User: My target is a bacterial DUF2203 family protein. What site does my antibody Fv face?

Target: MPRRHFTPKQANRTLPLVRRIAADILAAGDELRSLGETPPAESVQALRQRIRDLMDELESIGCSWRDWDFETGLVDFPARIDGRPVLLCWRSDEETITWYHTPEGGYAARRPIPADLL

Starting Fv: VH: QVQLPESGPRLVKPSETLSLTCSVSGESIDLLSRYFTWIRQHPGKGLEWIGNINVFDMTAYSPSLKTRLTISIDTSKNQFYLRLNSATAADTAVYYCARMRKLSKKKLNIPDKDVVWGQGTTVTVSS VL: DIVMTQSPLSLPVTPGEPASISCRSSQSNPEEKIPKYLDWYLQKPGQSPQLLIYLISNRASGVPDRFSGSGSGTYFTLKISRVEAEDVGVYYCMQNLNYLFTFGQGTKVEIK

In silico complex, binder last:
């Protein structure tokens, strides 16, 4: 369904699944980096397709992969705080989702989610 | 060795769509480190970023152009594209495509390549 | 909404003398987790831009050591230790924040 919105608690409840998907994306990224300068075309295509399929799984949950380098693992969740649209922001080395940002401000401008909403 | 020639109509009528192609030659697309960029330069003015795309169709667009802008990529043709709808005289510029360097800090097994720009193509939007 | 402000906008130079260009980001939150990807480009007359400096201070391949970059937080500087005639053109800083690019207005360097 398009335009699912999460509360911080709802987003955190998905995290056991989201974390597994993110780990698989990062592992595929590591594998692709290990192929060297002239990798077999079929190996590149298979890894690209696996990453695309995994990113599509995140979209089906309602969140989106934001790490263009496939190294850190950034996932955004659409949400509302004080009636305003925001993105909850999770980096794969973080135990839980505790940050958000405006769509305009991006990761660089993320702020802590108010504790009473967690 | 790596080249990114821009191609497309040099004259566009107002209200029509400005469409450009960037053809990448001399390298294979690297999934993790490479993303592709459109930049323009109005007559006598500085550089203006239009947008970015990677091979997974992840895009970032200039906020001022976002509502009229589509960037797309076809890895089978080693090409990426710019479409800017509802052209006006204000869109008259030299348009550059570029392959940008990675943001990643991780060391790759292969050498990272520097930024490569196309030679630019002038597009005039005029009656 | 990031704005990159360069100073000066016009820089007439005498060959053999040093030159300095500054670039300031309107982003005022220099937290350690914010990427500080700042690059410098040179556009020589009639040419496409070329990368000079990436990640604040690293020279791109083939760039002479008379070019150096420095900076932190929101303020960055490109220095040319001894300007040569081939260094004329327009210099741009560019900040990359999560794949959103912002160019400065450019600094035109020319021989006086």

Reply: The site spans helices bearing R33, R48 and R52, a loop from W65 to E71, and another around Y107. Binder residues are marked HC (heavy chain) or LC (light chain) and numbered sequentially along each chain; unmarked residues are the target's. All structures and binding effects here come from computation rather than measurement.

User: The first candidate has HC D57I, L103F, S104G and P111V. The old residues respectively form a salt bridge with R52, graze D69, hydrogen-bond to E71 and touch E37. What happens?

Reply: It ranks about the same, so the start remains the running best. The swapped positions lose R52, E71 and E37, but new backbone hydrogen bonds to D69 and E71 may compensate.

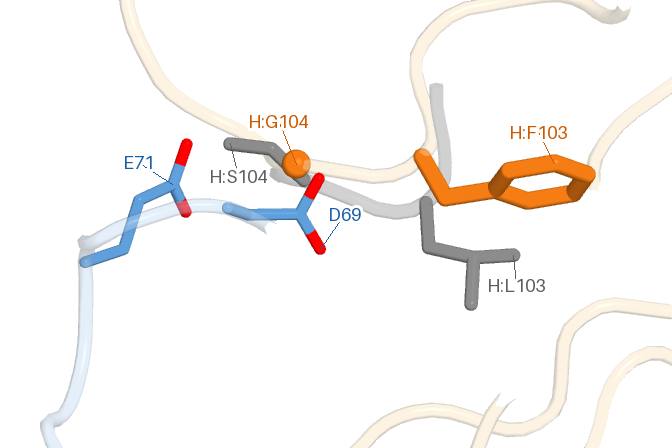
HC S104G and L103F near D69 and E71, with old side chains gray, new ones orange and target residues blue. In every panel, a dashed line is a polar contact in that particular model; the text goes by what most predictions agree on, which may be fewer bonds.

User: What about HC K102T with LC E32D? The lysine skims D69, and the glutamate has no lasting contact.

Reply: Predicted affinity is higher, and both swaps carry forward. Neither new residue holds the target steadily, so the benefit may be indirect: HC K105 and K106 gain backbone hydrogen bonds to E71.

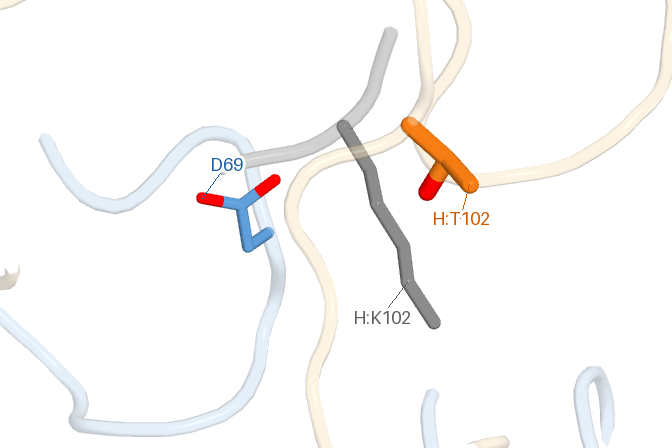
HC K102T beside D69.

User: Next are HC M58R and LC E31A. The methionine lies against M55, W65, R66 and W68; the glutamate brushes W99, Y107 and R110.

Reply: The modelled interaction gets far weaker, so neither stays. The arginine keeps only W68, and the alanine has no steady partner. A charge probably suits this largely nonpolar patch poorly, though the swaps aren't tested separately.

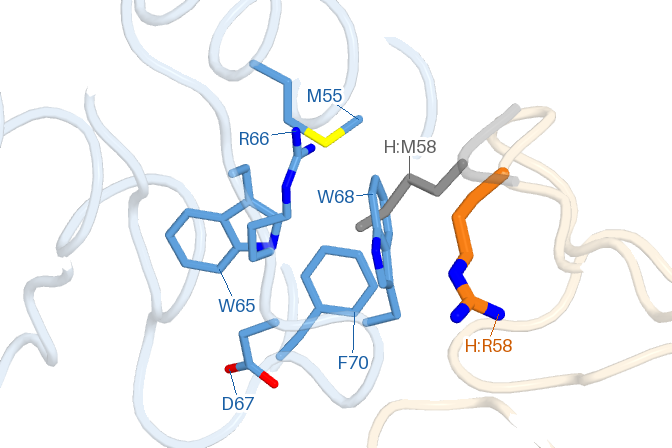
HC M58R among M55, W65, R66 and W68.

User: And HC S33G, Y35L and D57E with LC N98L? The serine grazes W68 and D69, the tyrosine touches W68 and hydrogen-bonds to D69, and the aspartate now only skims R52. The asparagine bonds to the G105 and A108 backbones.

Reply: This candidate ranks better and becomes the running best. HC G33 has no steady contact, HC L35 keeps W68, HC E57 forms a salt bridge with R52, and LC L98 rests on Y107. LC Y99 now hydrogen-bonds to D69. Glutamate's longer reach and leucine's nonpolar packing may both contribute.

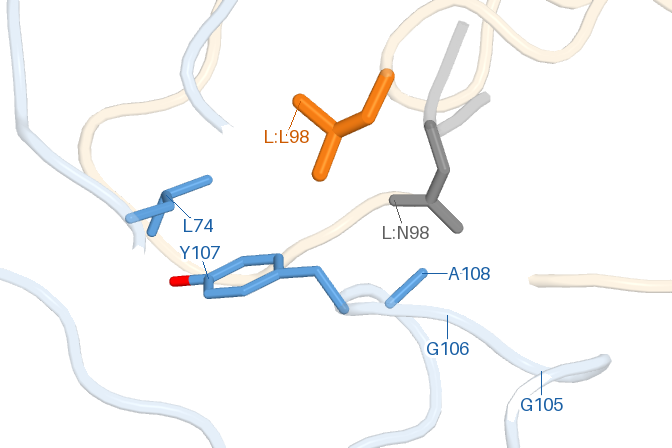
LC N98L near G105, Y107 and A108.

User: How do HC S104Y and K106Y fare? The serine touches D69 and hydrogen-bonds to E71; the lysine lies against E71 and the similarly charged R33.

Reply: Predicted affinity is about level, and neither is kept. The binder shifts, with HC Y104 reaching G29, L32, R33 and D69, and HC Y106 meeting target L32. Losing hydrogen bonds to E71 may cancel the added packing.

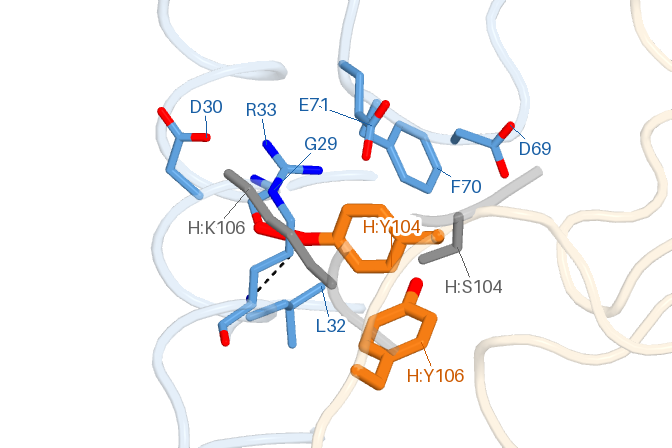
HC S104Y and K106Y near G29, L32, R33 and E71 of the target, with the old binder laid onto the new pose.

User: What of HC F56M with LC L98F? The phenylalanine contacts R48, I51 and F70, and the leucine contacts Y107.

Reply: The pair is predicted to bind better and joins the running best. HC M56 keeps those partners and adds packing against R52, while LC F98 covers Y107 and A108. A flexible methionine may fit the helix more closely, and a broad ring may cover the loop better.

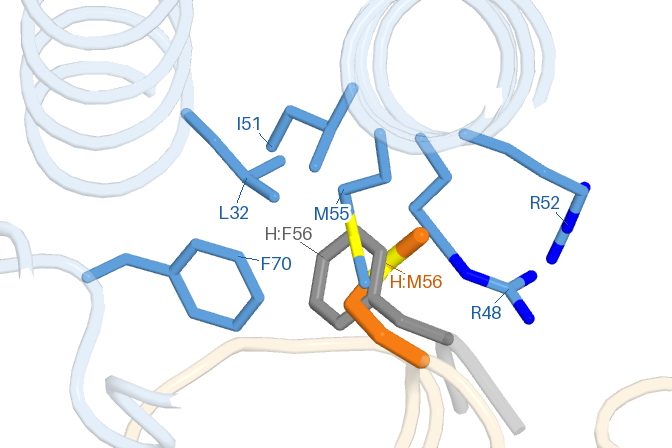
HC F56M among R48, I51, R52 and F70.

User: Consider HC L32V and T102F with LC S28L and L97V. HC L32 touches the target's G29, L32, R33 and F70. The threonine grazes D69, the serine lacks a steady partner, and LC L97 touches A108.

Reply: It ranks worse and is dropped. The binder shifts, and although LC L28 reaches A108 and A109 and LC V97 adds Y107, HC V32 trades G29 and R33 for R48. Valine may be too short to span that patch.

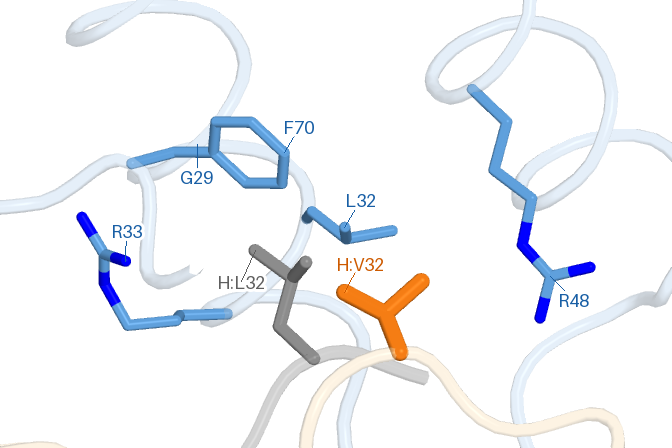
HC L32V near G29, R33, R48 and F70.

User: Now HC L31V, V55T and K105S with LC Y99L? The leucine touches P39 and V44, the valine R48, and the lysine's backbone E71. The tyrosine lies against W68 and hydrogen-bonds to D69.

Reply: Predicted affinity is far lower, so the running best stands. In a shifted pose, HC V31 and S105 lose their contacts, HC T55 hardly reaches R48, and LC L99 keeps only W68. Any of these losses could contribute.

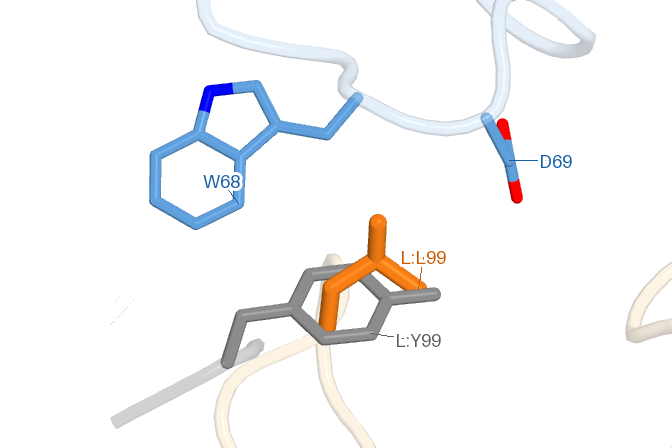
LC Y99L beside W68 and D69.

User: What about HC L103N and S104N? The leucine brushes D69, and the serine hydrogen-bonds to E71.

Reply: The modelled interaction gets weaker, and both are discarded. HC N103 only skims D69 and E71. HC N104 rests against them without the serine's hydrogen bond, suggesting that the amide fits less well.

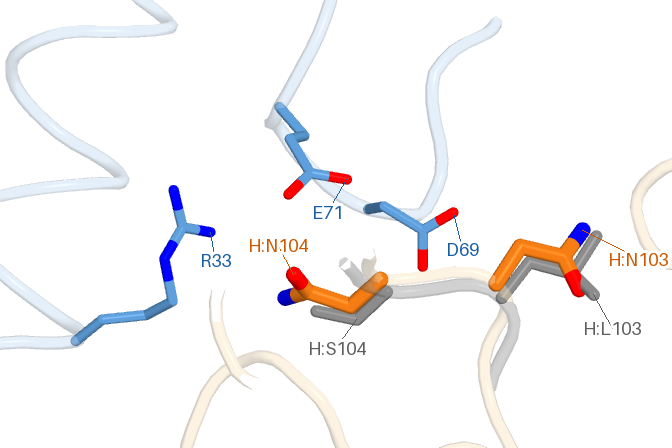
HC S104N and L103N near R33, D69 and E71.

User: And HC L31I with LC Y99V, changing the residues that meet P39 and V44, and W68 and D69, respectively?

Reply: This candidate is predicted to bind worse and is set aside. The isoleucine loses both partners, perhaps because it branches closer to the backbone. The valine keeps W68 but has no hydroxyl to offer D69.

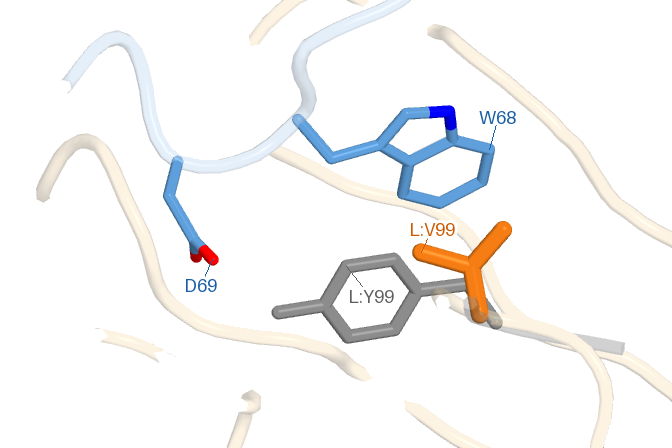
LC Y99V next to W68 and D69.

User: How about LC P30G and L97Y? Both old residues touch A108, and the proline also touches A109.

Reply: The ranking hardly moves, so the running best holds. The glycine loses contact, while the tyrosine keeps A108 and hydrogen-bonds to the G105 backbone. Gain and loss plausibly balance.

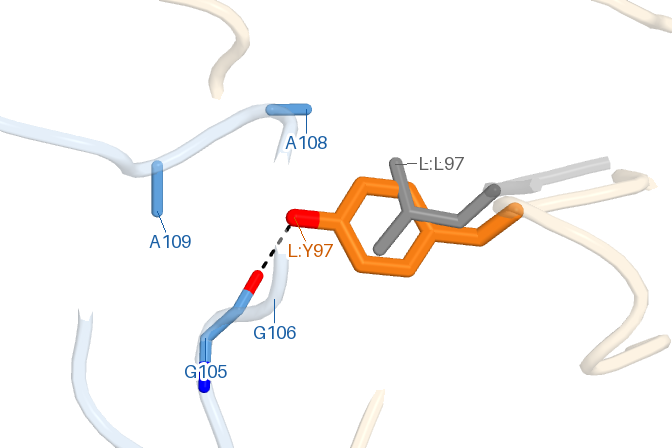
LC L97Y near G105 and A108.

User: Take HC L31Y, T59S and L103M with LC Y99L. HC L31 meets P39 and V44, HC T59 grazes W68, HC L103 grazes D69, and LC Y99 holds W68 and D69.

Reply: It ranks far worse, and nothing carries forward. HC Y31 keeps only P39, HC S59 still grazes W68, and HC M103 gains a backbone bond to D69. LC L99 again loses D69, a likely cost, though the other swaps may share the blame.

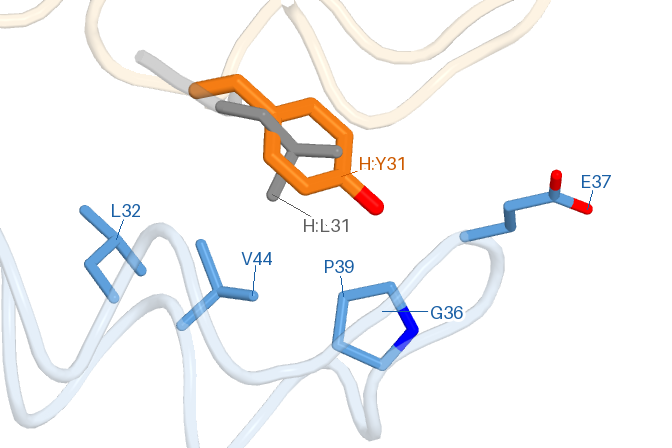
HC L31Y near P39 and V44.

User: What happens with HC A60V and LC Y99F? Both old residues rest on W68, and the tyrosine also bonds to D69.

Reply: Predicted affinity is much lower, so both are dropped. The new residues still touch W68, but phenylalanine lacks the hydroxyl for D69. The bulkier valine may also crowd the tryptophan.

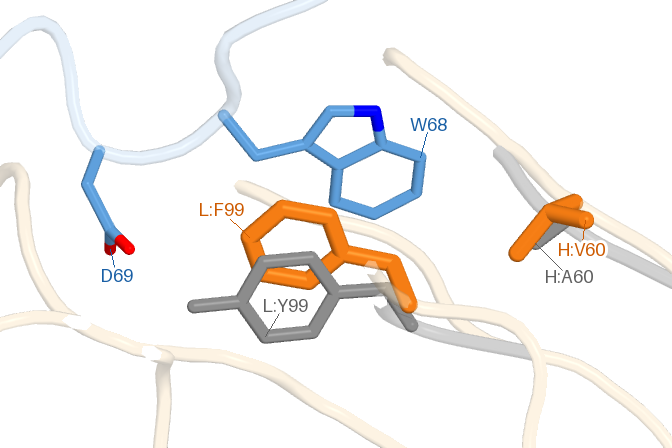
LC Y99F and HC A60V beside W68 and D69.

User: And LC F98Y with LC Y99F? The phenylalanine covers Y107 and A108, and the tyrosine holds W68 and D69.

Reply: The modelled interaction is weaker, leaving the running best in place. LC Y98 adds L74, but LC F99 loses D69. Every candidate replacing LC Y99 loses that hydrogen bond and ranks lower, which implicates the hydroxyl, although none changes it alone.

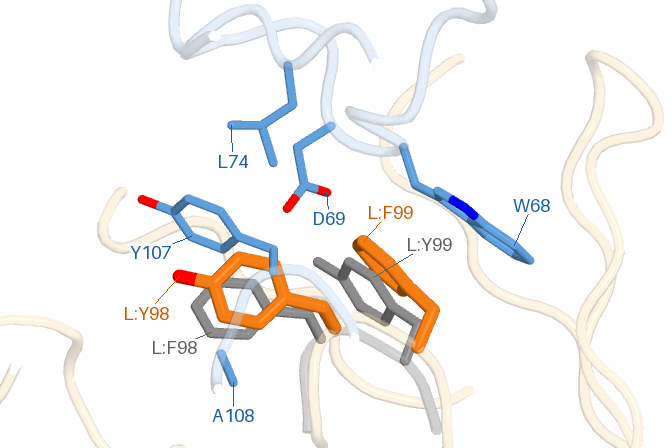
LC F98Y and Y99F near W68, D69, L74 and Y107.

User: What of HC N54G and V55F? The asparagine touches W68; the valine lies against R48 and bonds to it through the backbone.

Reply: Predicted binding is much the same, and neither is adopted. The ring reaches the target's L32, R48 and F70, while the glycine nearly loses W68, possibly an even trade.

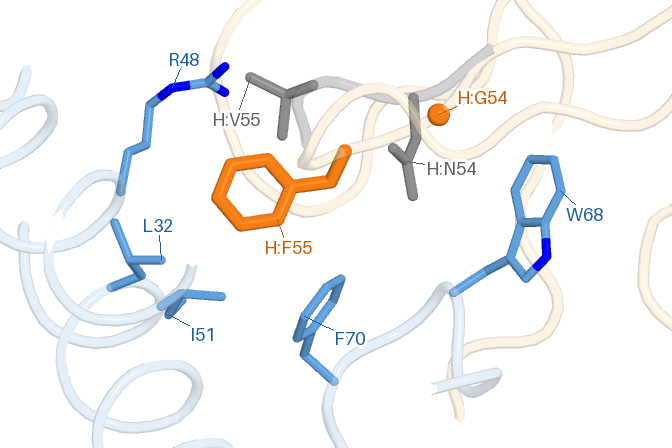
HC V55F and N54G near R48, W68 and F70.

User: Suppose HC V55F comes with HC K106R and N109K and LC E31Y. The valine touches R48, the lysine R33 and E71, the asparagine E37, and the glutamate P112.

Reply: It ranks about level, so the running best stays. HC R106 forms a salt bridge with target D30 but remains near the positive R33. Both new rings add packing, perhaps offset as HC K109 slips from E37 and HC T75 loses R48.

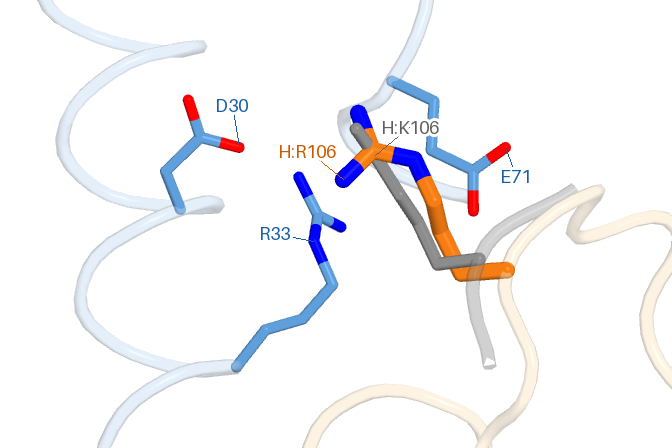
HC K106R near the target's D30, R33 and E71.

User: And HC V55F with LC P30V? The old valine meets R48, and the proline meets A108 and A109.

Reply: Predicted affinity is essentially unchanged, and neither is kept. HC F55 again adds the target's L32 and F70, while LC V30 retains only A109. Every HC V55F candidate loses the hydrogen bond from HC T75 to R48, which may cancel the ring's gains.

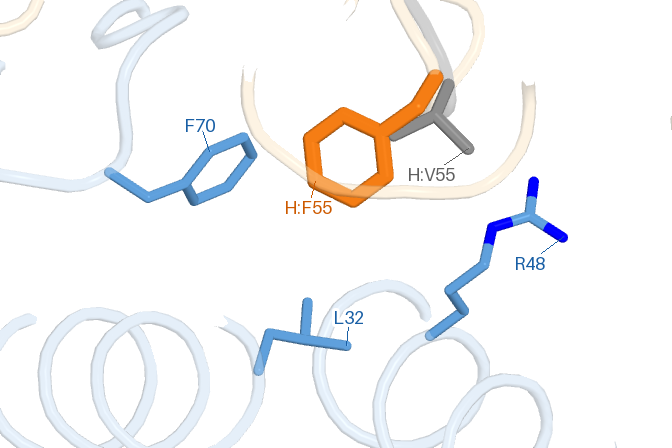
HC V55F among the target's L32, R48 and F70.

User: Which design is best overall?

Reply: The one carrying HC S33G, Y35L, F56M, D57E and K102T with LC E32D and N98F. It ranks far better than the start, and its interface is confidently predicted.

Its sequence: VH: QVQLPESGPRLVKPSETLSLTCSVSGESIDLLGRLFTWIRQHPGKGLEWIGNINVMEMTAYSPSLKTRLTISIDTSKNQFYLRLNSATAADTAVYYCARMRTLSKKKLNIPDKDVVWGQGTTVTVSS VL: DIVMTQSPLSLPVTPGEPASISCRSSQSNPEDKIPKYLDWYLQKPGQSPQLLIYLISNRASGVPDRFSGSGSGTYFTLKISRVEAEDVGVYYCMQNLFYLFTFGQGTKVEIK

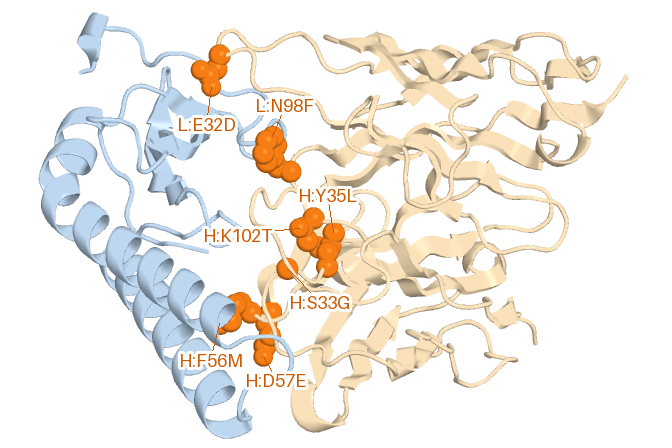
The whole final complex, with the target pale blue, the binder pale orange and side chains that differ from the start as orange spheres.

User: So what does this target want from a binder?

Reply: The predictions favor surrounding W68 with modest side chains at HC L35, N52, N54 and A60, alongside nonpolar HC M58 and a tyrosine at LC 99 whose hydroxyl can reach D69. Along the helices, they favor leucines at HC 31 and 32, flexible HC M56, and a hydrogen bond from HC T75 to R48. HC S104 and the HC K105 backbone supply hydrogen bonds to E71. On the other loop, aromatic LC F98 covers Y107 and A108, while acidic LC D32 pairs with R110.

Because the swaps come in groups, these preferences are inferences. The predictions argue against a charge at HC 58, replacing LC Y99 or either of those leucines, and asparagines at HC 103 and 104 together. Candidates with extra rings at HC 55, HC 104 or LC 97 gain contacts there but give up others, with no clear rise in predicted affinity.